The target was a TerB family tellurite resistance protein from Chitinophagaceae.

Target sequence: MAKGKPAKNGYILLPSQKTGFPMYREKIRSADQALVHLAYHCCLKDGEMQAEELDLIAASFVAKGVNKDLDLKEEMKVYQSYANDLRDETTYLIFLISTISPKYKLALFAFCADIVYRNHQVTMGEEILLHKLAGLLYISETESTTLQRFIHEMYLVEKANQF

Starting nanobody, numbered sequentially along the chain: QVQLVQSGGGLVQAGGSLRLSCAASVRTFSLLLLGWYRQAPGKQRELVADITVDGNTYYADSGKGRFTISRDNAKNTVYLQMNRLKPEDTAVYYCHALGVGEGSGEAWGQGTQVTVSS

Predicted complex (target, then binder):
């Protein structure tokens, strides 16, 4: 098996050359698609989506004006077709965020965090995901921590039916 | 706002080589997703090659083994080396960038004609 060539001072770095593009580059073409796939990633990265959670995500999309003609079941199939092959999550998130091109970055972060915390137990992978998102959306550590605490407590209140 | 200025291209015989260059006007070049697209007459623009922030590369089947994308973060420049060119490679080539934060969104270069004679 041939070894890769080492890096040199801004010259070409050639890791193993791969065939084809990640499917998400070809399949995600609109801001609405990118938002839906980001939501699916937040929900499914380290867990399974319950049917009830899928309905809540769909309702949230409607409330935020996501195109009603977008077939969320088809988009889920597309997400599932590439999710296990994601090798570089940071690149993937940059692609999604740049395609969304959000005007309200804190709101987008809150939307993602809400999905993660509703998935019950936050995994280390989901903590890393939110950390990456905060950096890519230019959300300060203080803003991120405060917002996540707020979202988590609101979920606990909802679950307990009391403050 | 990211501006992308391309250079290179031109007329070459089949079997020849060309190197396309694209310089970016942004402080956060190392955080850009960079790629090359091409558009042949009467066809839709298609992605040819991609390079990630970590230097991983991806290629369309049409250019696999012949094309090499690379980036030089010190020069804010992305390259496409095209070898063993075929008449089917004739197109306008566009560099492309996706960014977040202050350089957020999508940017395109002005386009560079590549013509491969048989």
């Amino acid at each position: 098996m041939a070894k890769g060539k080492p890096a040199k001072n801004g010259y070409i770095l050639l890791p193993s050359q791969k065939t084809g593009f990640p499917m998400y580059r070809e399949k995600i073409r609109s801001a609405d698609q990118a938002l839906v796939h980001l939501a699916y990633h937040c929900c499914l990265k380290d867990g399974e989506m319950q049917a009830e959670e899928l309905d809540l995500i769909a309702a949230s999309f409607v409330a935020k004006g996501v195109n009603k003609d977008l077939d969320l079941k088809e988009e889920m199939k597309v997400y599932q077709s590439y999710a296990n092959d994601l090798r570089d999550e940071t690149t993937y998130l940059i692609f999604l965020i740049s395609t969304i091109s959000p005007k309200y970055k804190l709101a987008l972060f809150a939307f993602c965090a809400d999905i993660v915390y509703r998935n019950h137990q936050v995994t280390m992978g989901e903590e890393i995901l939110l950390h990456k998102l905060a950096g890519l959306l230019y959300i300060s550590e203080t803003e991120s921590t405060t917002l996540q605490r707020f979202i988590h407590e609101m979920y606990l209140v909802e679950k307990a039916n009391q403050f | 706002q990211v501006q992308l200025v391309q250079s290179g291209g031109g007329l070459v015989q089949a079997g020849g080589s060309l190197r396309l260059s694209c310089a970016a006007s942004v402080r956060t070049f190392s955080l850009l997703l960079l790629g090359w697209y091409r558009q042949a007459p009467g066809k839709q623009r298609e992605l040819v090659a991609d390079i990630t922030v970590d230097g991983n590369t991806y290629y369309a089947d049409s250019g696999k083994g012949r094309f090499t994308i690379s980036r030089d973060n010190a020069k804010n420049t992305v390259y496409l080396q095209m070898n063993r060119l075929k008449p089917e490679d004739t197109a306008v080539y566009y560099c492309h960038a996706l960014g977040v934060g202050e350089g957020s969104g999508e940017a395109w270069g002005q386009g560079t004609q590549v013509t491969v004679s048989s």

All structures were predicted, and all outcomes rest on interface scores computed from them rather than on measurements.

## Trial 1: Positions 55 and 101

Gly55Asp in CDR2 with Gly101Val in CDR3 was inferior by the score to the starting nanobody, which remained the working design. Binder Gly55 had made no consistent contact, while Gly101 had grazed target Lys105 and Tyr138. The variant could not be placed reliably on the target. Glycine permits backbone shapes that other residues disfavor, so either replacement may have strained its loop.

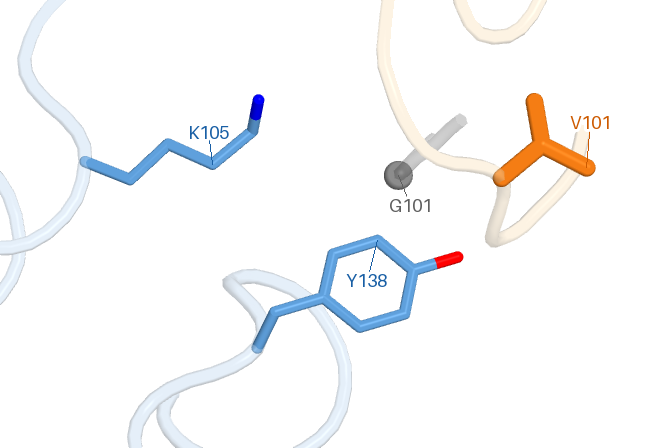
Gly101Val beside target Lys105 and Tyr138, with the old residue in gray, the new side chain in orange and target residues in blue. The close-ups each come from a single predicted structure, whose polar contacts are dashed; the discussion ignores those that don't recur across predictions.

## Trial 2: Positions 31, 50 and 57

Leu31Phe in CDR1, together with Asp50Arg and Thr57Ile in CDR2, gave an inferior score. Binder Leu31 and Thr57 had only brushed target Ile94 and Lys18, respectively, but binder Asp50 had rested against target Phe21 and formed a salt bridge with Arg25. No dependable binding mode emerged. Repulsion between the new arginine and target Arg25 was a plausible cause, although it was not tested alone.

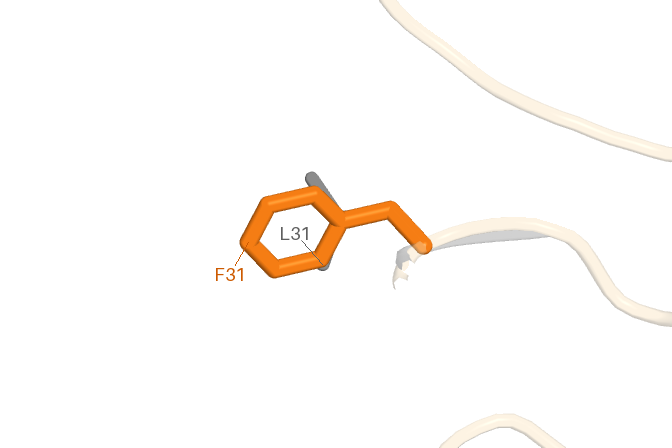
Leu31Phe, with the variant overlaid on the earlier pose and no target residue near enough to be drawn.

## Trial 3: Positions 33, 50 and 55

The variant carrying Leu33His, Asp50Ile and Gly55Gln was inferior by the score. Binder Leu33, in CDR1, had lain against Thr91, Ile94 and Phe95 on a target helix. The variant's placement was uncertain. A polar histidine may have suited that largely hydrophobic patch poorly, and isoleucine at binder position 50 could not preserve the salt bridge to target Arg25.

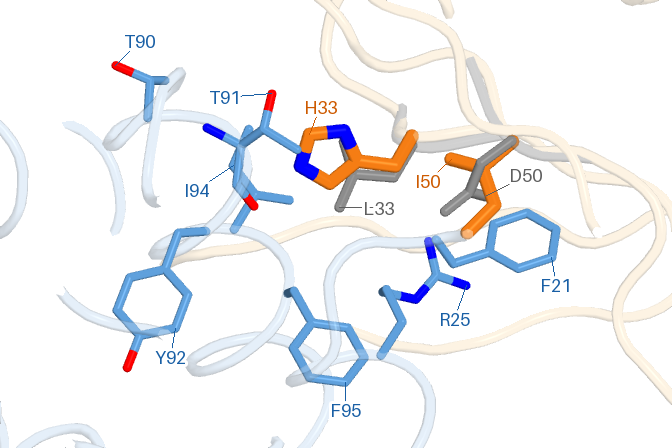
Leu33His and Asp50Ile overlaid on the earlier pose, with target residues including Phe21, Arg25, Thr91, Ile94 and Phe95.

## Trial 4: Positions 28, 32 and 100

Thr28Asp and Leu32Met in CDR1, with Val100Ile in CDR3, proved superior by the score, and all three entered the working design. Binder Asp28 formed a hydrogen bond to target Tyr138, where threonine had lacked a regular partner. The larger binder Ile100 kept valine's contacts with target Ile94 and Ile97 and also reached Ser98 and Leu136. Binder position 32 made no persistent contact before or after. The hydrogen bond or the wider packing could have explained the gain, but the replacements were not separated.

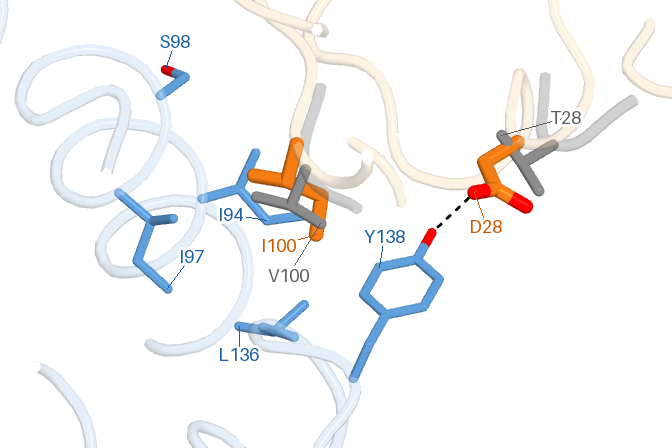
Val100Ile and Thr28Asp with target Ile94, Ile97, Ser98, Leu136 and Tyr138.

## Trial 5: Positions 31, 50 and 59

By the score, Leu31Thr with Asp50Gly and Tyr59Ile was far inferior to the working design. Binder Tyr59, in CDR2, had packed against target Gln17 and made backbone hydrogen bonds with Lys18 and Gly20, while binder Leu31 had been peripheral. The prediction did not settle on a binding mode. Glycine at binder position 50 removed the side chain that had met target Phe21 and Arg25, which may have compounded the loss of the tyrosine ring.

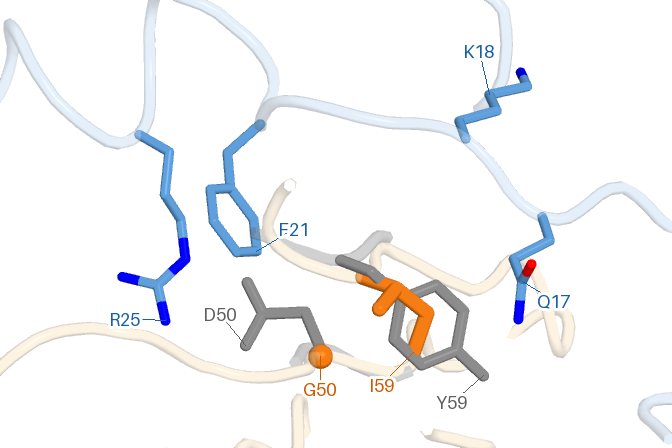
Tyr59Ile and Asp50Gly overlaid on the earlier pose, with target Gln17, Lys18, Phe21 and Arg25.

## Trial 6: Position 104

Ser104Gly in CDR3 left the score essentially unchanged and was not adopted. Both serine and glycine made only glancing contact with target Ser101, suggesting that the binder's hydroxyl contributed little in this design.

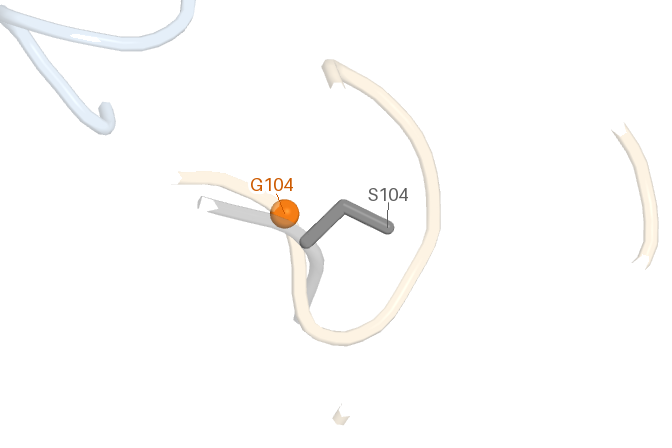
Ser104Gly, with no target residue close enough to be drawn.

## Trial 7: Position 101

On its own, Gly101Val was inferior by the score. Valine lost glycine's faint contacts with target Lys105 and Tyr138. Elsewhere, binder Tyr58 gained contact with target Gly20, and binder Leu98 with target Ser98, so the contacts did not clearly explain the decline. A preference for glycine in this part of CDR3 would fit both this result and trial 1.

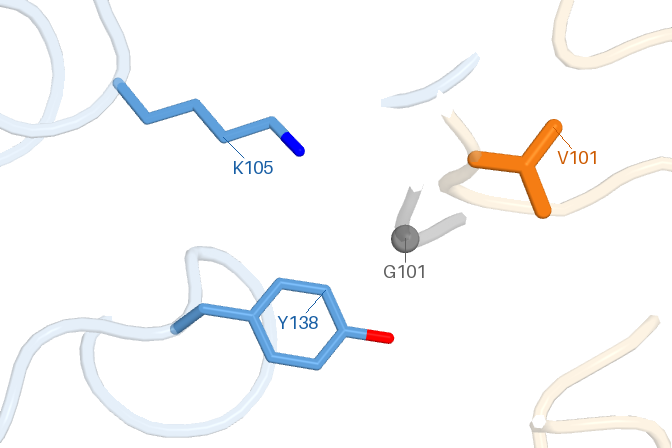
Gly101Val with target Lys105 and Tyr138.

## Trial 8: Positions 96 and 104

Pairing His96Tyr with Ser104Asp in CDR3 produced a far inferior score. Binder His96 had only skimmed target Arg25, as binder Ser104 had target Ser101, and the variant had no reliable placement. Such slight contacts did not account for so large a decline. Added bulk or charge may have disturbed the loop.

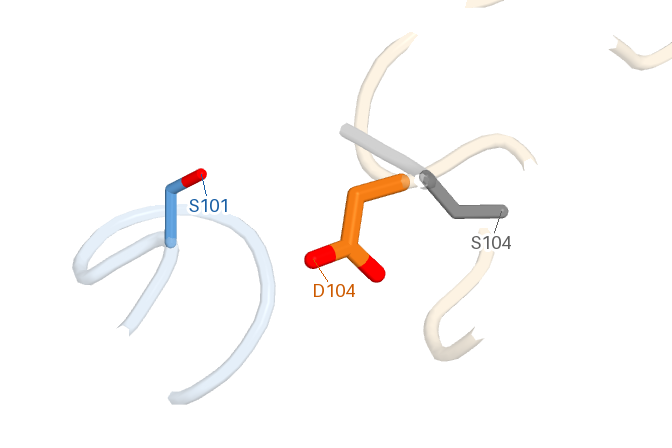
Ser104Asp with target Ser101.

## Trial 9: Positions 28, 54 and 57

Asp28Tyr, Asp54Glu and Thr57Ile together were far inferior by the score. Binder Asp28 had hydrogen-bonded to target Tyr138, and binder Thr57 to the backbone of target Ser16. In CDR2, Asp54 had sat close to the like-charged target Asp88. The new complex was not confidently predicted. Replacing the hydrogen-bonding side chains while keeping a negative charge at position 54 may have cost favorable interactions without relieving the repulsion.

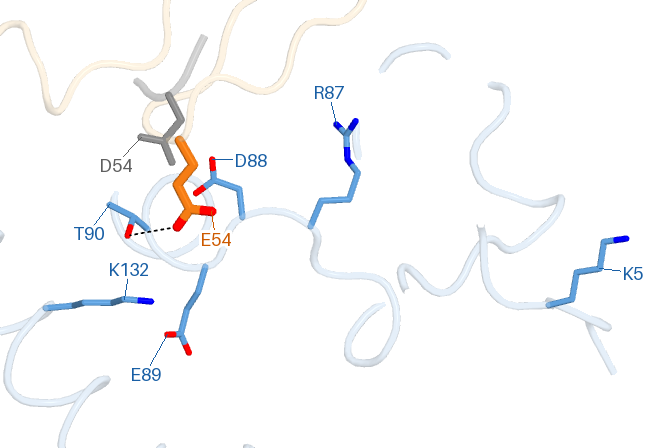
Asp54Glu with target Lys5, Arg87, Asp88, Glu89, Thr90 and Lys132.

## Trial 10: Position 99

The single CDR3 replacement Gly99Thr was inferior by the score. Glycine had lightly touched target Ser98, and the variant could not be positioned with confidence. A branched side chain may have crowded the loop or restricted its backbone.

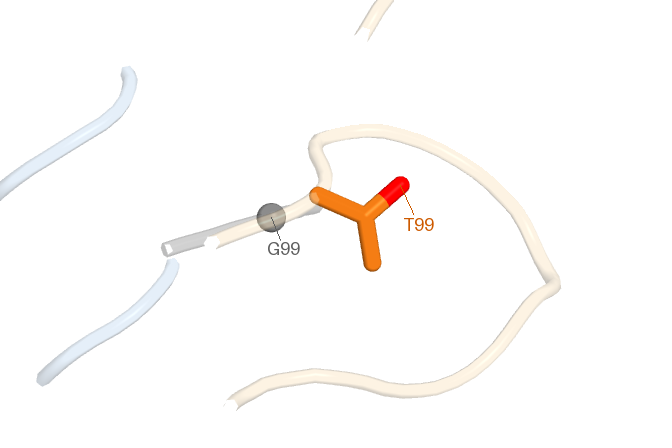
Gly99Thr, with no target residue near enough to be shown.

## Trial 11: Position 33

Leu33Ile was far superior by the score and joined the working design. Isoleucine packed against the same target residues as leucine, namely Thr91, Ile94 and Phe95, but the binder shifted on the target. Binder Leu31 now packed against target Ile94 and binder Ile100 reached target Tyr138, while the binder's framework Ala60 left target Phe21. Isoleucine branches closer to the backbone than leucine, and this change of shape may have seated the loops more snugly against the helix.

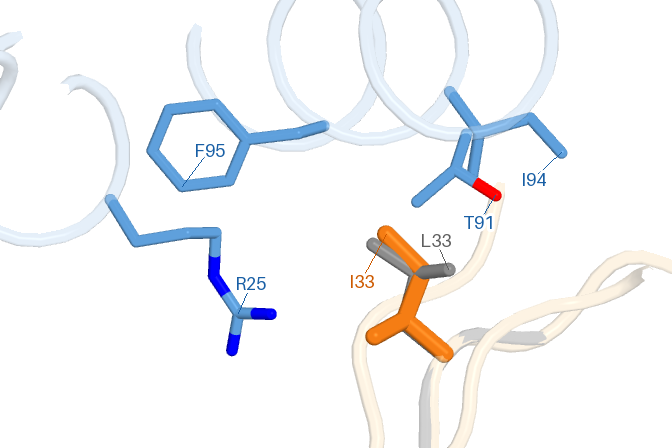
Leu33Ile, with the old binder overlaid on the new pose, beside target Arg25, Thr91, Ile94 and Phe95.

## Trial 12: Positions 52, 54 and 104

Combining Thr52Tyr, Asp54Lys and Ser104Glu made the design far inferior by the score. Binder Thr52, in CDR2, had packed against target Thr91, and binder Ser104 had by this stage formed a hydrogen bond to target Ser101. No trustworthy arrangement was obtained. Lysine could in principle have complemented target Asp88, but any benefit may have been outweighed by the bulky tyrosine or the new glutamate.

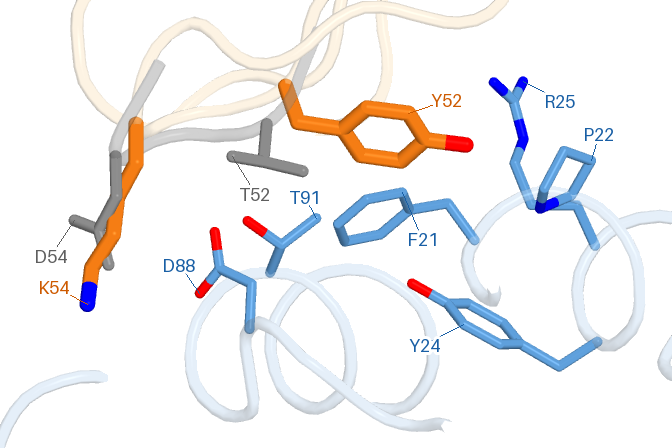
Thr52Tyr and Asp54Lys with target Phe21, Pro22, Tyr24, Arg25, Asp88 and Thr91.

## Trial 13: Positions 99, 100 and 104

The CDR3 replacements Gly99Ser, Ile100Lys and Ser104Asn yielded a far inferior score. Binder Gly99 had made a backbone hydrogen bond to target Ser98, and binder Ser104 had bonded to target Ser101. Binder Ile100 had lain among target Ile94, Ile97, Ser98, Leu136 and Tyr138. The variant's binding mode was unresolved. A charged lysine in that mostly nonpolar patch was a likely liability, though the other replacements could have contributed.

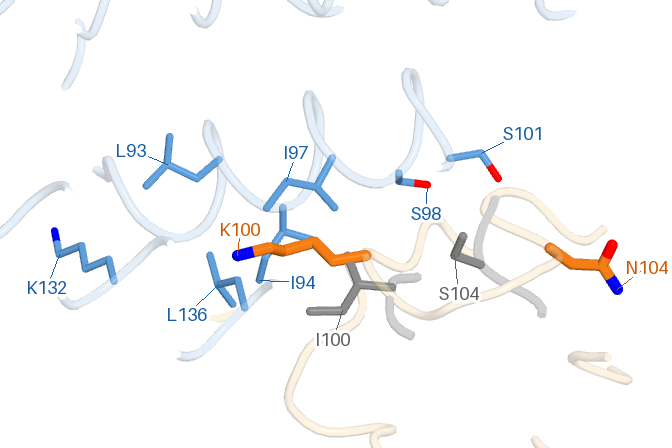
Ile100Lys and Ser104Asn overlaid on the earlier pose, with target residues including Ile94, Ile97, Ser98, Ser101 and Leu136.

## Trial 14: Positions 54 and 100

Asp54Asn with Ile100Val was superior by the score, and both replacements were carried forward. Neutral binder Asn54 formed a hydrogen bond to target Asp88, replacing a close approach of like charges. The restored binder Val100 packed only against target Ile94 and Ile97, and binder Ser104 lost its hydrogen bond to target Ser101. Because the score improved despite these losses, relief of the repulsion was the likelier explanation, although neither replacement was tested alone.

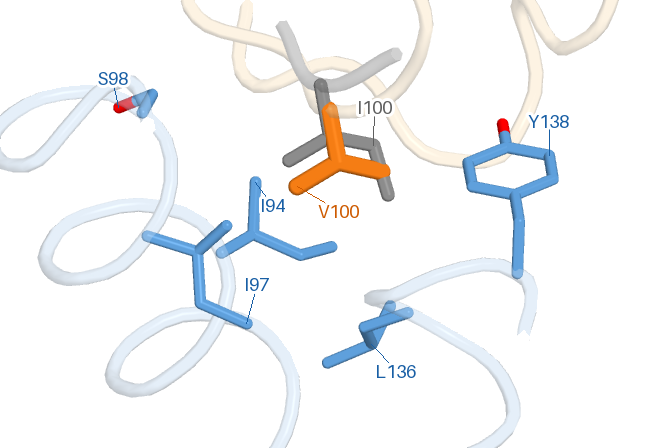
Ile100Val with target Ile94, Ile97, Ser98, Leu136 and Tyr138.

## Trial 15: Positions 28, 31 and 105

With Asp28Ser, Leu31Ala and Gly105Arg, the design was far inferior by the score. Binder Ser28 lost aspartate's hydrogen bond and packing with target Tyr138. Binder Ala31 merely grazed target Ile94, where leucine had packed against both Ile94 and Leu136. The binder shifted, and its CDR3 Arg105 lay against target Ser98 and Ser101, which glycine had only brushed. This added contact apparently did not offset the losses in CDR1.

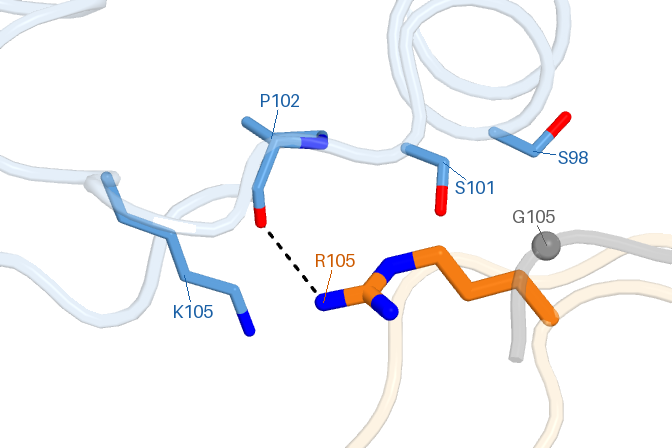
Gly105Arg with target Ser98, Ser101, Pro102 and Lys105.

## Trial 16: Position 58

Tyr58Leu alone gave a far inferior score. This CDR2 tyrosine had rested against Gly20 and Phe21 in a target loop, and the leucine variant could not be placed reliably. Hydrophobicity alone seemed insufficient here, perhaps because a flat aromatic ring better matched the glycine backbone and the neighboring phenylalanine.

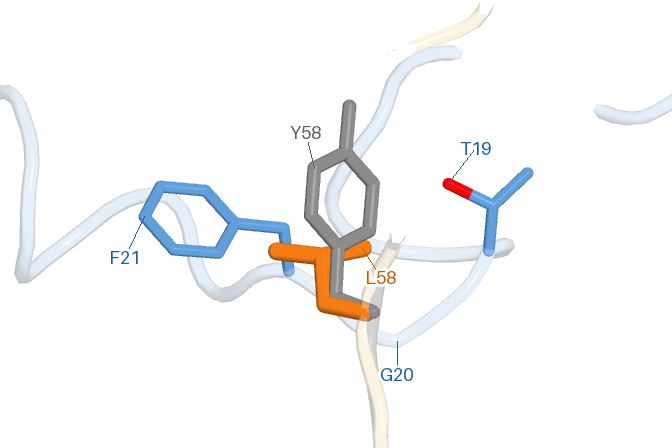
Tyr58Leu overlaid on the earlier pose, with target Thr19, Gly20 and Phe21.

## Trial 17: Positions 31 and 53

Leu31Thr with Val53Ser was far inferior to the working design by the score. Binder Leu31 had packed against target Ile94 and Leu136, and binder Val53, in CDR2, against target Thr90, Thr91 and Ile94. The smaller, polar replacements made only marginal contacts. The binder shifted, bringing its Ala60 against target Phe21 and its Leu98 against target Ser98, and its Val100 gained a backbone hydrogen bond to target Lys105. These gains apparently failed to make up for the lost hydrophobic cover around target Ile94.

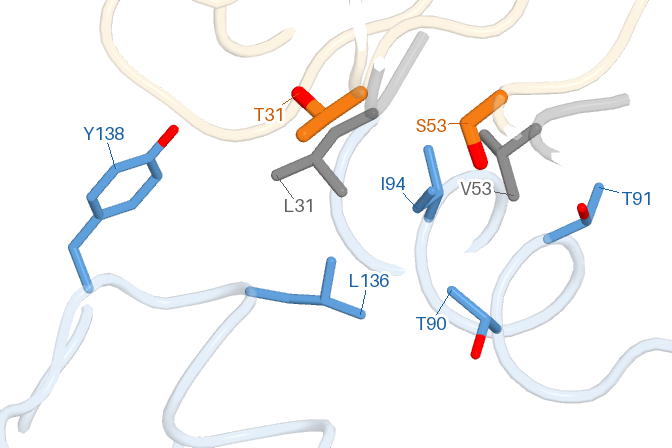
Val53Ser and Leu31Thr with target Thr90, Thr91, Ile94, Leu136 and Tyr138.

## Final design and predicted preferences

The best design was that of trial 14, which differed from the start by Thr28Asp, Leu32Met, Leu33Ile and Asp54Asn. It was far superior to the starting nanobody by the score, and its interface was confidently predicted.

Final sequence: QVQLVQSGGGLVQAGGSLRLSCAASVRDFSLMILGWYRQAPGKQRELVADITVNGNTYYADSGKGRFTISRDNAKNTVYLQMNRLKPEDTAVYYCHALGVGEGSGEAWGQGTQVTVSS

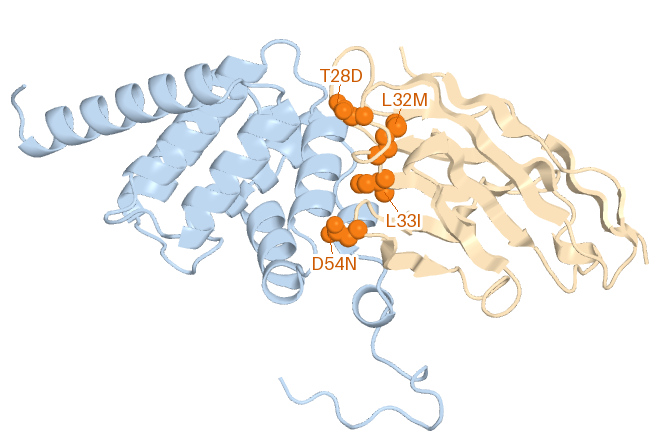
The final complex, with the target in pale blue, the binder in pale orange and side chains that differ from the start as orange spheres.

The predictions favored aliphatic side chains against the target's helical surface around Thr91, Ile94, Phe95 and Ile97. Binder Leu31, Ile33, Val53, Leu98 and Val100 covered it, with Thr52 alongside, and isoleucine at position 33 was the only gain traced to a single replacement. Target Phe21 was met by the binder's aromatic Tyr58, framework Leu47 and Asp50. The favored polar pairings were binder Asp50 with target Arg25, binder Asp28 with target Tyr138, and neutral binder Asn54 with target Asp88, though the evidence for each came from combined replacements.

In single replacements, the predictions disfavored leucine at binder position 58 and branched residues in place of Gly99 or Gly101. Combined replacements argued, less specifically, against removing the acids at binder positions 28 and 50, shrinking the side chains at 31 and 53, adding bulk at 52 or 96, and placing polar or charged groups at 33 or 100.